Tuning an antibody Fv against a VapC family toxin

The target was a type II toxin-antitoxin system VapC family toxin from an Alphaproteobacteria bacterium.

Target sequence: MNYLLDTHILLSALYDDAQLSSDVRAALTSPDHRFFVSHASLWEISLQQQQGRLDYDPDFYALLERTNLNQLPIDLRHIAGTAALPPMHKDPFDRMLVAQAAAEGMVIVTDDVRLSLYDVPLLRN

Starting Fv, with heavy (H:) and light (L:) chains each numbered sequentially: VH: QVQLQQSGAELVKPGASVKISCKASGYTFTYHSINWVKQRPGKGLEWIGQINTRYGKTNYNGKFKGKATLTADKSSSTAYMQFSSLTSEDSAVYFCARTFFLLLPGMDYWGQGTTLTVSS VL: DIQMTQTTSSLSASLGDRVSISCRASQDISNYLNWYQQKPDGTVKLLIHYASKLHSGVPSRFSGSGFGTDYSLTITNLEQEDIATYFCQQHLNKLFTFGAGTKLEIK

The predicted pose of the binder on its target:
């Protein structure tokens, strides 16, 4: 499976794994899967740090390079895909994750029930 | 400047209990787990267990379950390991070490070690 | 339990040498392996994550390789400060198990 982690799942896996369900924890620790983090999620983290809402390792981006996570850049297909989504909600980071997962054939790992309104596979936390 | 400062060497009699401390500084204590590792000469390293410092959840190596008790005090950024019913087999150097929870399970910072000697 | 075997307990080499330290897992661990250095004074440092990824601040003369059950740590241009015992450790499952260690000495 190719899993795309939302921002909350990424941060929980690093800093607070008690927030993860048994199914999500089992997936994240299995060598049979590939895990991706979108640059949209990294941008969301950067904004939250700028606002003083998160106090993470100052070298957070260098930290990610040491993980087995694959980074998923945003490209024009992903951007165009957000315009094709039904107007179910307004969170631009979530809409980008849905568009990327659809374009790349990935399963989104999330605890946000609102993503179930889109036609993409989910691993619910 | 991540630091894990452990309490000093202990000399105890068989059957006693001991509590070793590990005080963290230079990072947010509740964002990492604390692991404990035993080292005897010639026996290498043995993982004892880990504690989630935010919620107190523990995972133990089955060999040490019932022998070691891990706790953490968020207000002092200090983790503790308590041993009970000590024997000479428990004489060792004990380390605390921090990890992220998942994704980066390497022990990236280690305490200086605490020597425990159990003598009759 | 996943057993980690380091068959060489000690190794002698000269300054400037290239040395390799082997580690074998009892089952496929899919590169879920760390390497640690323990200096003679007892201090322990993480060198390598996920079999081959260098930890921050570790000199580039250290490298890790391998796959499946067979892994190695390579040190090039050996320096005096590299006198240490080297441990591998699997992290595929939560029972983190270590190899017995390989002591590196400079002759």
């Amino acid at each position: 499976m190719n899993y795309l982690l939302d921002t909350h799942i990424l941060l929980s896996a690093l800093y607070d794994d008690a927030q993860l369900s048994s199914d999500v924890r089992a997936a994240l620790t299995s060598p049979d899967h590939r895990f991706f983090v979108s640059h949209a999620s990294l941008w969301e983290i950067s904004l939250q740090q700028q606002q003083g809402r998160l106090d993470y390792d100052p070298d957070f981006y260098a930290l990610l390079e040491r993980t087995n996570l694959n980074q998923l850049p945003i490209d024009l297909r992903h951007i165009a895909g957000t315009a094709a989504l039904p107007p179910m909600h307004k969170d631009p980071f979530d809409r980008m994750l849905v568009a990327q997962a659809a374009a790349e054939g990935m399963v989104i790992v999330t605890d946000d029930v609102r993503l179930s309104l889109y036609d993409v596979p989910l691993l619910r936390n | 400047q991540v630091q894990l400062q452990q309490s000093g060497a202990e000399l105890v009699k068989p059957g006693a209990s001991v509590k070793i401390s590990c005080k963290a500084s230079g990072y947010t204590f509740t964002y990492h787990s604390i692991n404990w590792v035993k080292q005897r000469p010639g026996k290498g390293l043995e993982w004892i267990g880990q504690i989630n410092t935010r919620y107190g959840k523990t995972n133990y190596n089955g060999k040490f379950k019932g022998k070691a008790t891990l706790t953490a005090d968020k207000s002092s950024s200090t983790a503790y390991m308590q041993f009970s019913s000590l024997t000479s087999e428990d004489s060792a150097v004990y380390f605390c070490a921090r990890t992220f929870f998942l994704l980066l399970p390497g022990m990236d910072y280690w305490g200086q070690g605490t020597t425990l000697t159990v003598s009759s | 339990d996943i057993q980690m075997t380091q068959t060489t307990s000690s190794l002698s080499a000269s300054l400037g040498d290239r040395v390799s330290i082997s580690c074998r897992a009892s089952q496929d661990i899919s590169n879920y392996l760390n390497w640690y250095q323990q200096k003679p004074d007892g201090t322990v440092k993480l060198l390598i994550h996920y079999a081959s990824k260098l930890h921050s601040g570790v000199p580039s003369r250290f490298s890790g390789s391998g796959f499946g059950t067979d892994y190695s740590l390579t040190i090039t241009n050996l320096e005096q400060e590299d006198i240490a015992t080297y441990f591998c450790q699997q992290h595929l499952n939560k029972l983190f198990t270590f190899g017995a260690g390989t002591k590196l000495e400079i002759k």

All structures here were computer models, and every effect on binding was predicted from them rather than measured.

The first trial combined H:p.Arg54Leu, H:p.Leu102Met and L:p.Tyr32Asn. H:Arg54 had formed a salt bridge with target Asp16, H:Leu102 in CDR-H3 had touched target Ala13 and Asp17, and L:Tyr32 had rested on target Pro31. The variant ranked far lower than the starting design, which remained the template, the best design so far. No reliable binding pose emerged. Leucine cannot replace a salt bridge, but any of the substitutions could have been responsible.

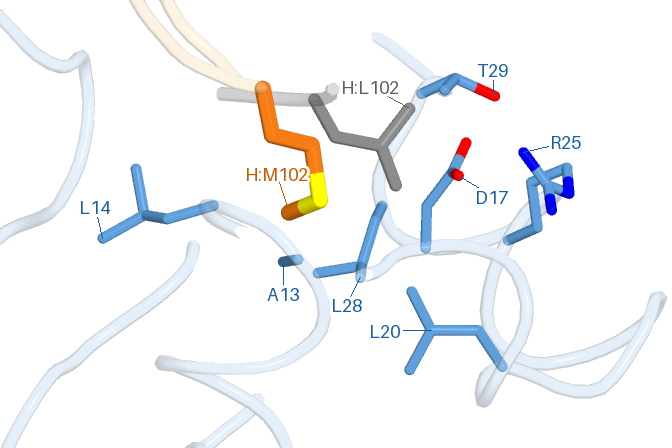
H:p.Leu102Met overlaid on the template's pose near target Ala13, Asp17 and Arg25, with the old side chain gray, the new one orange and target residues blue. The close-ups each come from a single predicted structure, whose polar contacts are dashed; the description keeps to bonds found in a majority of the models.

Trial 2 made H:p.Tyr55Arg in CDR-H2, where the tyrosine had lain against target Ala18. The ranking was essentially unchanged, and the template stayed. Arginine kept that contact and added a salt bridge to target Asp16. With H:Arg54 already pairing with that aspartate, another positive charge may have had little to offer.

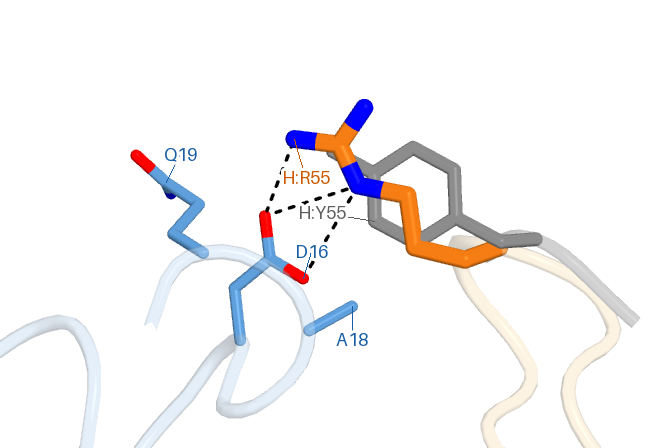
H:p.Tyr55Arg with target Asp16, Ala18 and Gln19.

Trial 3 brought together H:p.Phe101Tyr, L:p.Lys53Gln and L:p.Lys94Trp. H:Phe101 had lain along target Leu14 to Asp17, with a backbone hydrogen bond to Leu14. L:Lys53 had touched target Arg66 and Thr67, while L:Lys94 sat near the like charge of target Arg25. The set was expected to hurt badly, and the model could not place the antibody with confidence. Any relief from removing the repulsion was apparently outweighed.

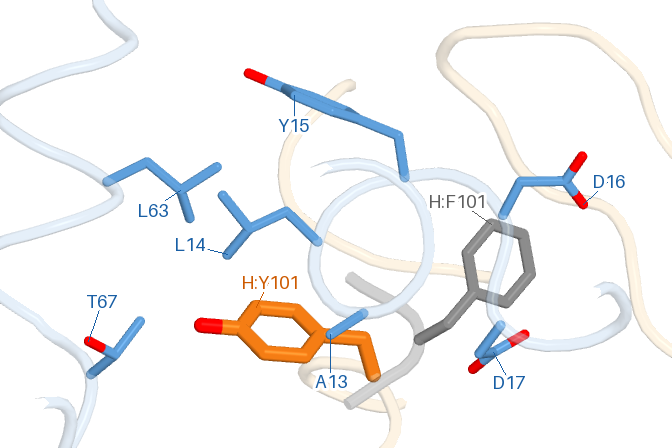
H:p.Phe101Tyr with target Ala13 to Asp17, Leu63 and Thr67.

In trial 4, H:p.Tyr31Arg replaced a CDR-H1 ring that had leaned on target Tyr15 and Tyr56. This design ranked higher and became the template. Arginine still lay against Tyr15, and it reached target Asp55 with both a salt bridge and a hydrogen bond to the backbone. Its long chain probably suited a spot where aromatic surface adjoined an acidic residue.

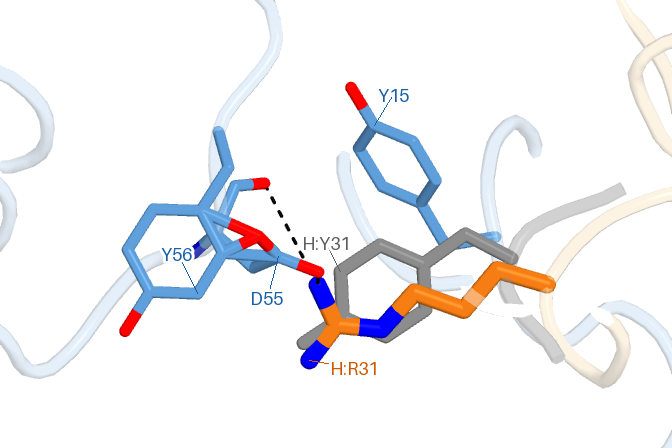
H:p.Tyr31Arg with target Tyr15, Asp55 and Tyr56.

Trial 5 tested L:p.Ser56Val at a CDR-L2 position that only grazed target Arg66. It was expected to make little difference and was not kept. Valine stayed just as peripheral, probably too short to engage the target.

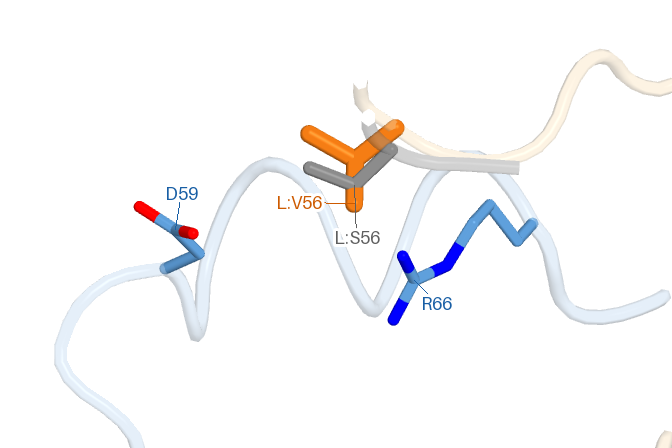
L:p.Ser56Val with target Asp59 and Arg66.

Trial 6, L:p.Tyr50Met, changed a CDR-L2 residue that had covered target Thr67 and Asn68. The design ranked much lower. Methionine held on to Asn68 but not Thr67. Elsewhere, H:Phe101 lost its packing against target Leu14, while H:Tyr55 gained a hydrogen bond to target Asp16. A flexible chain likely supported this loop less well than the flat ring had.

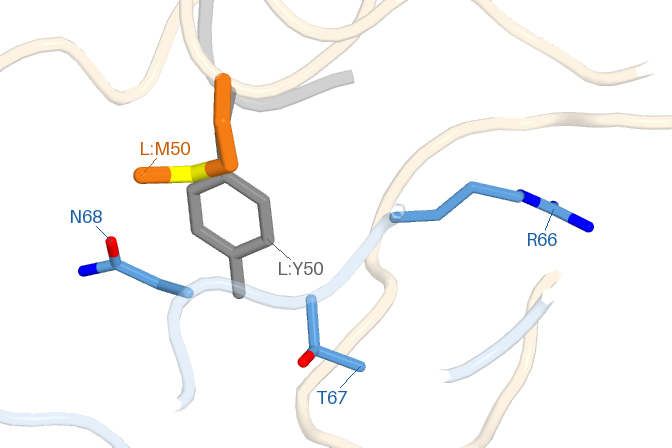
L:p.Tyr50Met with target Arg66, Thr67 and Asn68.

Trial 7 joined H:p.Thr28Ser, H:p.Tyr55Arg and L:p.His55Gln. H:Thr28 had made no lasting contact, H:Tyr55 had touched target Ala18, and L:His55 had lain against target Arg66. Together they were expected to hurt considerably. H:Ser28 stayed clear of the target, H:Arg55 again paired with target Asp16, and L:Gln55 hydrogen-bonded to Arg66. Meanwhile, H:Phe100 lost its packing on target Leu14, as did H:Leu102 on target Ala13. Since the arginine alone had been neutral on the earlier template, suspicion fell on the other substitutions or the combination.

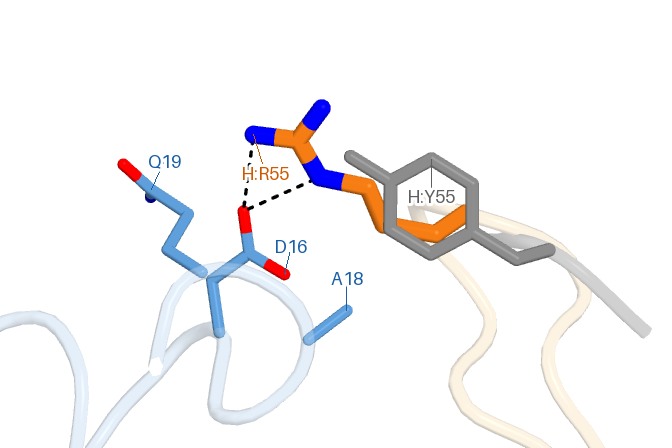
H:p.Tyr55Arg with target Asp16, Ala18 and Gln19.

Trial 8 comprised H:p.Phe100Leu, H:p.Leu103Phe and L:p.Ser30Asp. H:Phe100 had nestled against target Leu14, Tyr15 and Leu63, H:Leu103 against target Ala13, Leu14 and Leu69, and L:Ser30 against target Pro31. The result ranked far below the template, with no dependable pose. Both CDR-H3 positions remained hydrophobic, so their shapes may have mattered, although the new aspartate could not be excluded.

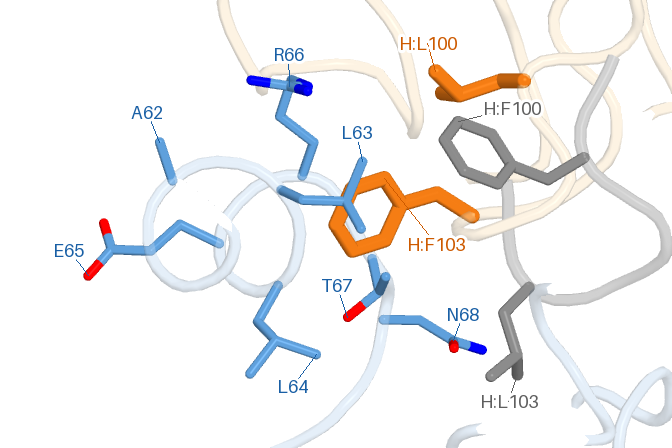
H:p.Leu103Phe and H:p.Phe100Leu overlaid on the template's pose, with target Ala62 to Asn68.

Trial 9 applied L:p.Tyr32Leu, L:p.Tyr50Trp and L:p.Ser56Lys. The original residues had met target Pro31, the Thr67 and Asn68 pair, and the fringe of Arg66, respectively. A large drop in rank followed. L:Leu32 made no stable contact, L:Trp50 kept the tyrosine's partners, and L:Lys56 lay against Arg66. Losing the proline contact or bringing positive charges together could have been costly, and H:Phe101 again lost its packing on target Leu14.

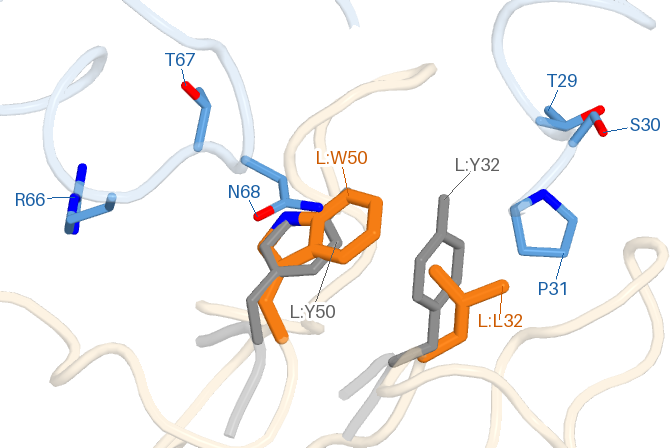
L:p.Tyr50Trp and L:p.Tyr32Leu with target Thr29 to Pro31 and Arg66 to Asn68.

Trial 10 grouped H:p.Tyr55Phe, H:p.Leu102Met and L:p.Leu54Val. H:Tyr55 had touched target Ala18, H:Leu102 had met target Ala13, Asp17 and Arg25, and L:Leu54 had brushed target Arg66. These substitutions were expected to hurt greatly, and the pose became uncertain. The old contacts did not explain so large an effect from such conservative changes, though H:Met102 had also featured in trial 1.

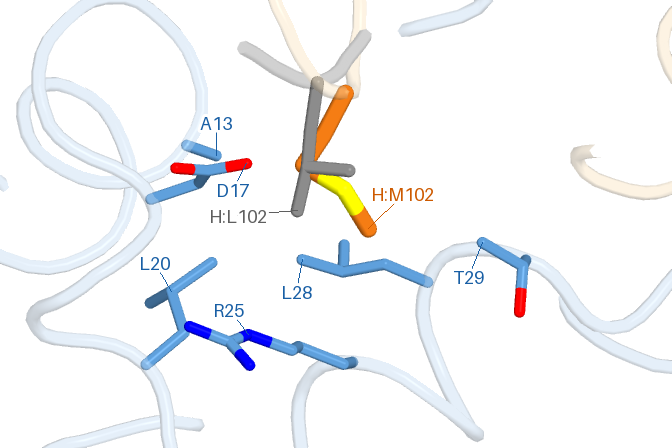
H:p.Leu102Met with target Ala13, Asp17, Arg25 and Leu28.

Trial 11 consisted of H:p.Arg54Ser, H:p.Leu103Ile and L:p.Leu92Gly. These positions had supplied the salt bridge to target Asp16, packing around target Leu14, and a contact with target Pro31. The variant ranked far lower and yielded no trustworthy complex. Serine and glycine removed side chains that had reached separate parts of the site, plausibly weakening both.

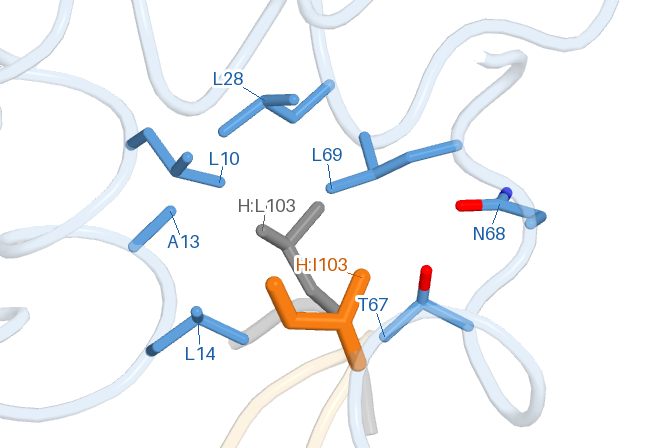
H:p.Leu103Ile with target Leu10, Ala13, Leu14 and Leu69.

Trial 12 was L:p.Lys53Tyr, at the CDR-L2 lysine lying across target Arg66 and Thr67. It was expected to hurt severely, and no convincing pose was found. A rigid ring may not have fitted where a slender chain had, but there were no new contacts to confirm this.

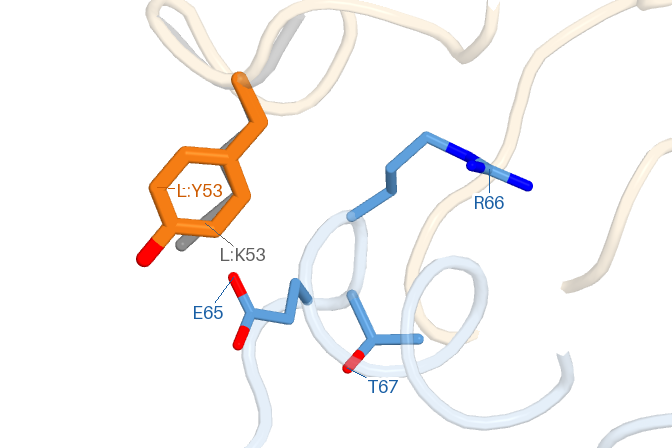
L:p.Lys53Tyr overlaid on the template's pose, with target Glu65, Arg66 and Thr67.

Trial 13 introduced H:p.Leu102Tyr, L:p.Tyr32Arg and L:p.His55Asp. H:Leu102 had touched target Ala13, Asp17 and Arg25, L:Tyr32 target Pro31, and L:His55 target Arg66. The combination was expected to help, and all three substitutions entered the template. H:Tyr102 preserved the leucine's contacts, including a backbone hydrogen bond to Ala13, and extended to target Leu20, Leu28 and Thr29. L:Asp55 formed a salt bridge with Arg66, and L:Arg32 stayed on Pro31, though L:Ser30 slipped off it. Fuller packing and the new charge pair were both plausible causes, but neither was tested alone.

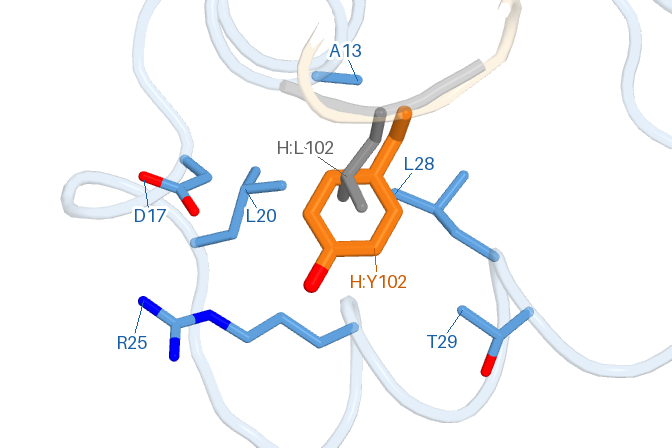
H:p.Leu102Tyr with target Ala13, Asp17, Leu20, Arg25, Leu28 and Thr29.

Trial 14 took H:p.Leu103Ile by itself, at the contact with target Ala13, Leu14 and Leu69. It ranked lower than the new template. Isoleucine touched the same residues, but neighboring H:Tyr102 lost its packing on Ala13. Branching closer to the backbone may have nudged the loop out of its best fit.

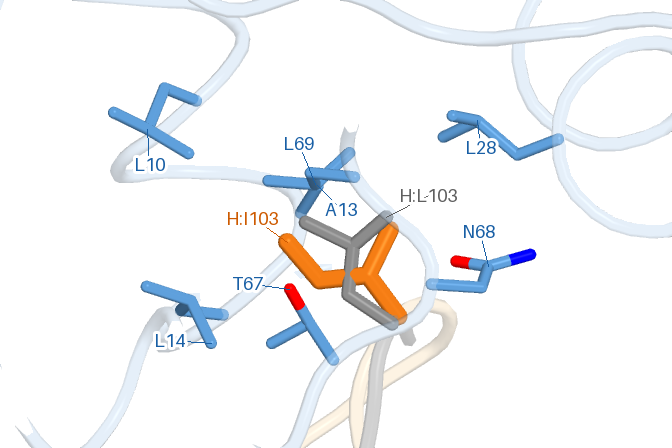
H:p.Leu103Ile with target Leu10, Ala13, Leu14 and Leu69.

Trial 15 isolated H:p.Phe100Leu, whose original ring had contacted target Leu14, Tyr15 and Leu63. The design fell far down the ranking. Leucine only skimmed Leu63. H:Phe101 lost its backbone hydrogen bond to Leu14, and H:Asn52 its hydrogen bond to target Asp17. The larger ring probably both filled this hydrophobic patch and held the adjacent backbone in register.

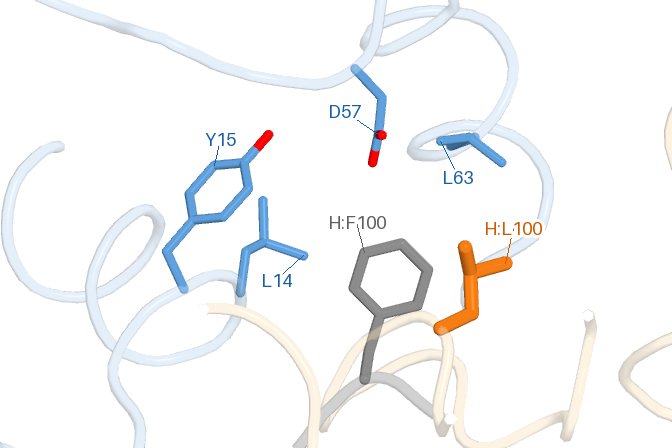
H:p.Phe100Leu with target Leu14, Tyr15, Asp57 and Leu63.

Trial 16 carried H:p.Tyr102Leu, H:p.Leu104Met and L:p.Lys53Gln. H:Tyr102 had spanned the surface from target Ala13 to Thr29, H:Leu104 had touched target Leu63, Arg66 and Thr67, and L:Lys53 had shared the latter two. The changes were expected to do substantial harm. H:Leu102 lost Ala13 and its backbone bond, H:Met104 retained only Arg66, and L:Gln53 made just glancing contacts. Leucine at H:102 had held that bond in earlier templates, so the reversion alone was unlikely to explain all this loosening.

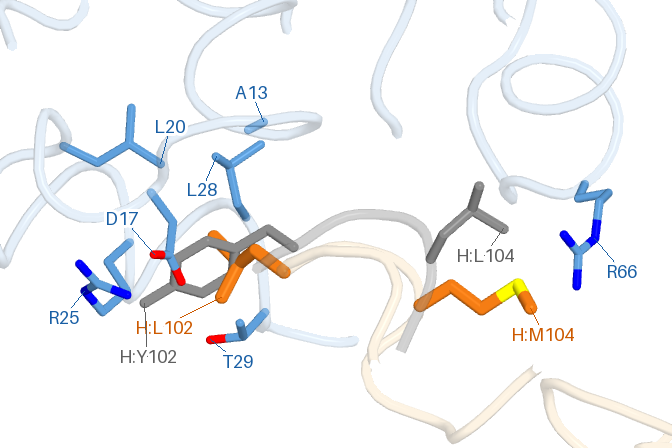
H:p.Tyr102Leu and H:p.Leu104Met with target Ala13, Asp17, Leu28, Thr29 and Arg66.

Trial 17 combined H:p.Leu103Pro, L:p.Arg32Glu and L:p.Tyr50Gly. The old side chains had covered the patch around target Leu14, target Pro31, and target Thr67 and Asn68, respectively. This variant ranked much lower. The antibody shifted, leaving H:Pro103 at the edge of target Leu28 and Thr29 and L:Gly50 without a steady partner. L:Glu32 found a salt bridge with target Arg25, which apparently could not compensate for the lost packing.

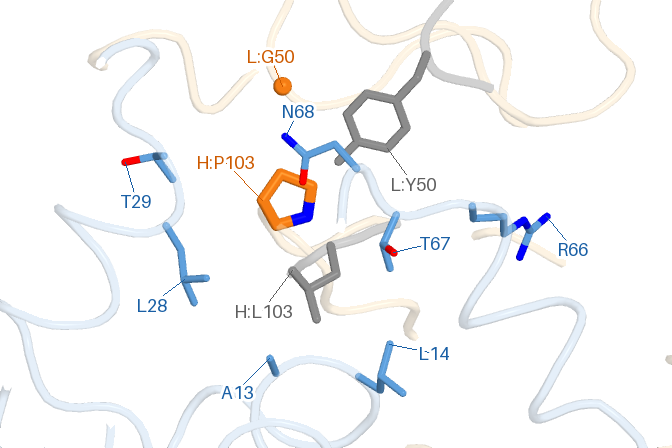
H:p.Leu103Pro and L:p.Tyr50Gly with target Ala13, Leu14, Leu28, Thr29 and Arg66 to Asn68.

The best design was therefore the template from trial 13, carrying H:p.Tyr31Arg, H:p.Leu102Tyr, L:p.Tyr32Arg and L:p.His55Asp. It ranked far higher than the start, with a confidently predicted interface.

Final Fv: VH: QVQLQQSGAELVKPGASVKISCKASGYTFTRHSINWVKQRPGKGLEWIGQINTRYGKTNYNGKFKGKATLTADKSSSTAYMQFSSLTSEDSAVYFCARTFFYLLPGMDYWGQGTTLTVSS VL: DIQMTQTTSSLSASLGDRVSISCRASQDISNRLNWYQQKPDGTVKLLIHYASKLDSGVPSRFSGSGFGTDYSLTITNLEQEDIATYFCQQHLNKLFTFGAGTKLEIK

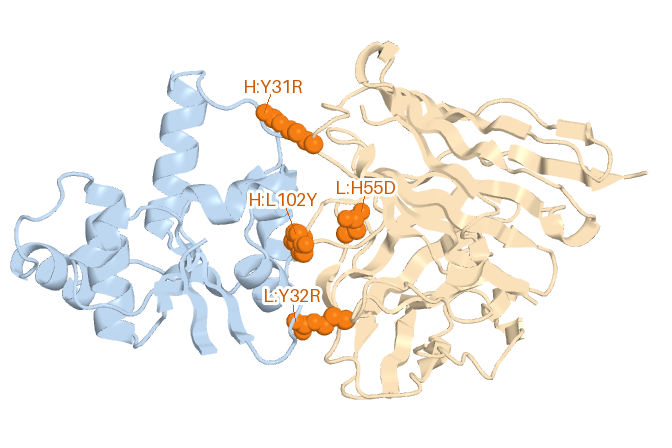
The final complex, with the target pale blue, the binder pale orange and the side chains that differ from the start as orange spheres.

Overall, the predictions favored a closely fitted CDR-H3, with backbone hydrogen bonds to target Ala13 and Leu14. That meant phenylalanine at H:100 and leucine at H:103 on the hydrophobic patch around Leu14, each preferred over a similar side chain. H:Phe101, H:Tyr102 and H:Leu104 completed the surface, though they were varied only in combinations. On the light chain, the models favored tyrosine at L:50 and slender lysine at L:53 over target Arg66 to Asn68, with L:Arg32 and L:Leu92 covering target Pro31.

Around this core, the preferred design set charges opposite their complements: H:Arg54 at target Asp16, L:Asp55 at target Arg66, and H:Arg31 near target Asp55, where the final model retained the backbone hydrogen bond but not the salt bridge. H:55 tolerated arginine and L:56 valine, without predicted gain. The predictions argued against shrinking H:100, reshaping H:103, putting methionine at L:50 or tyrosine at L:53, and accepting a new salt bridge at the expense of core packing.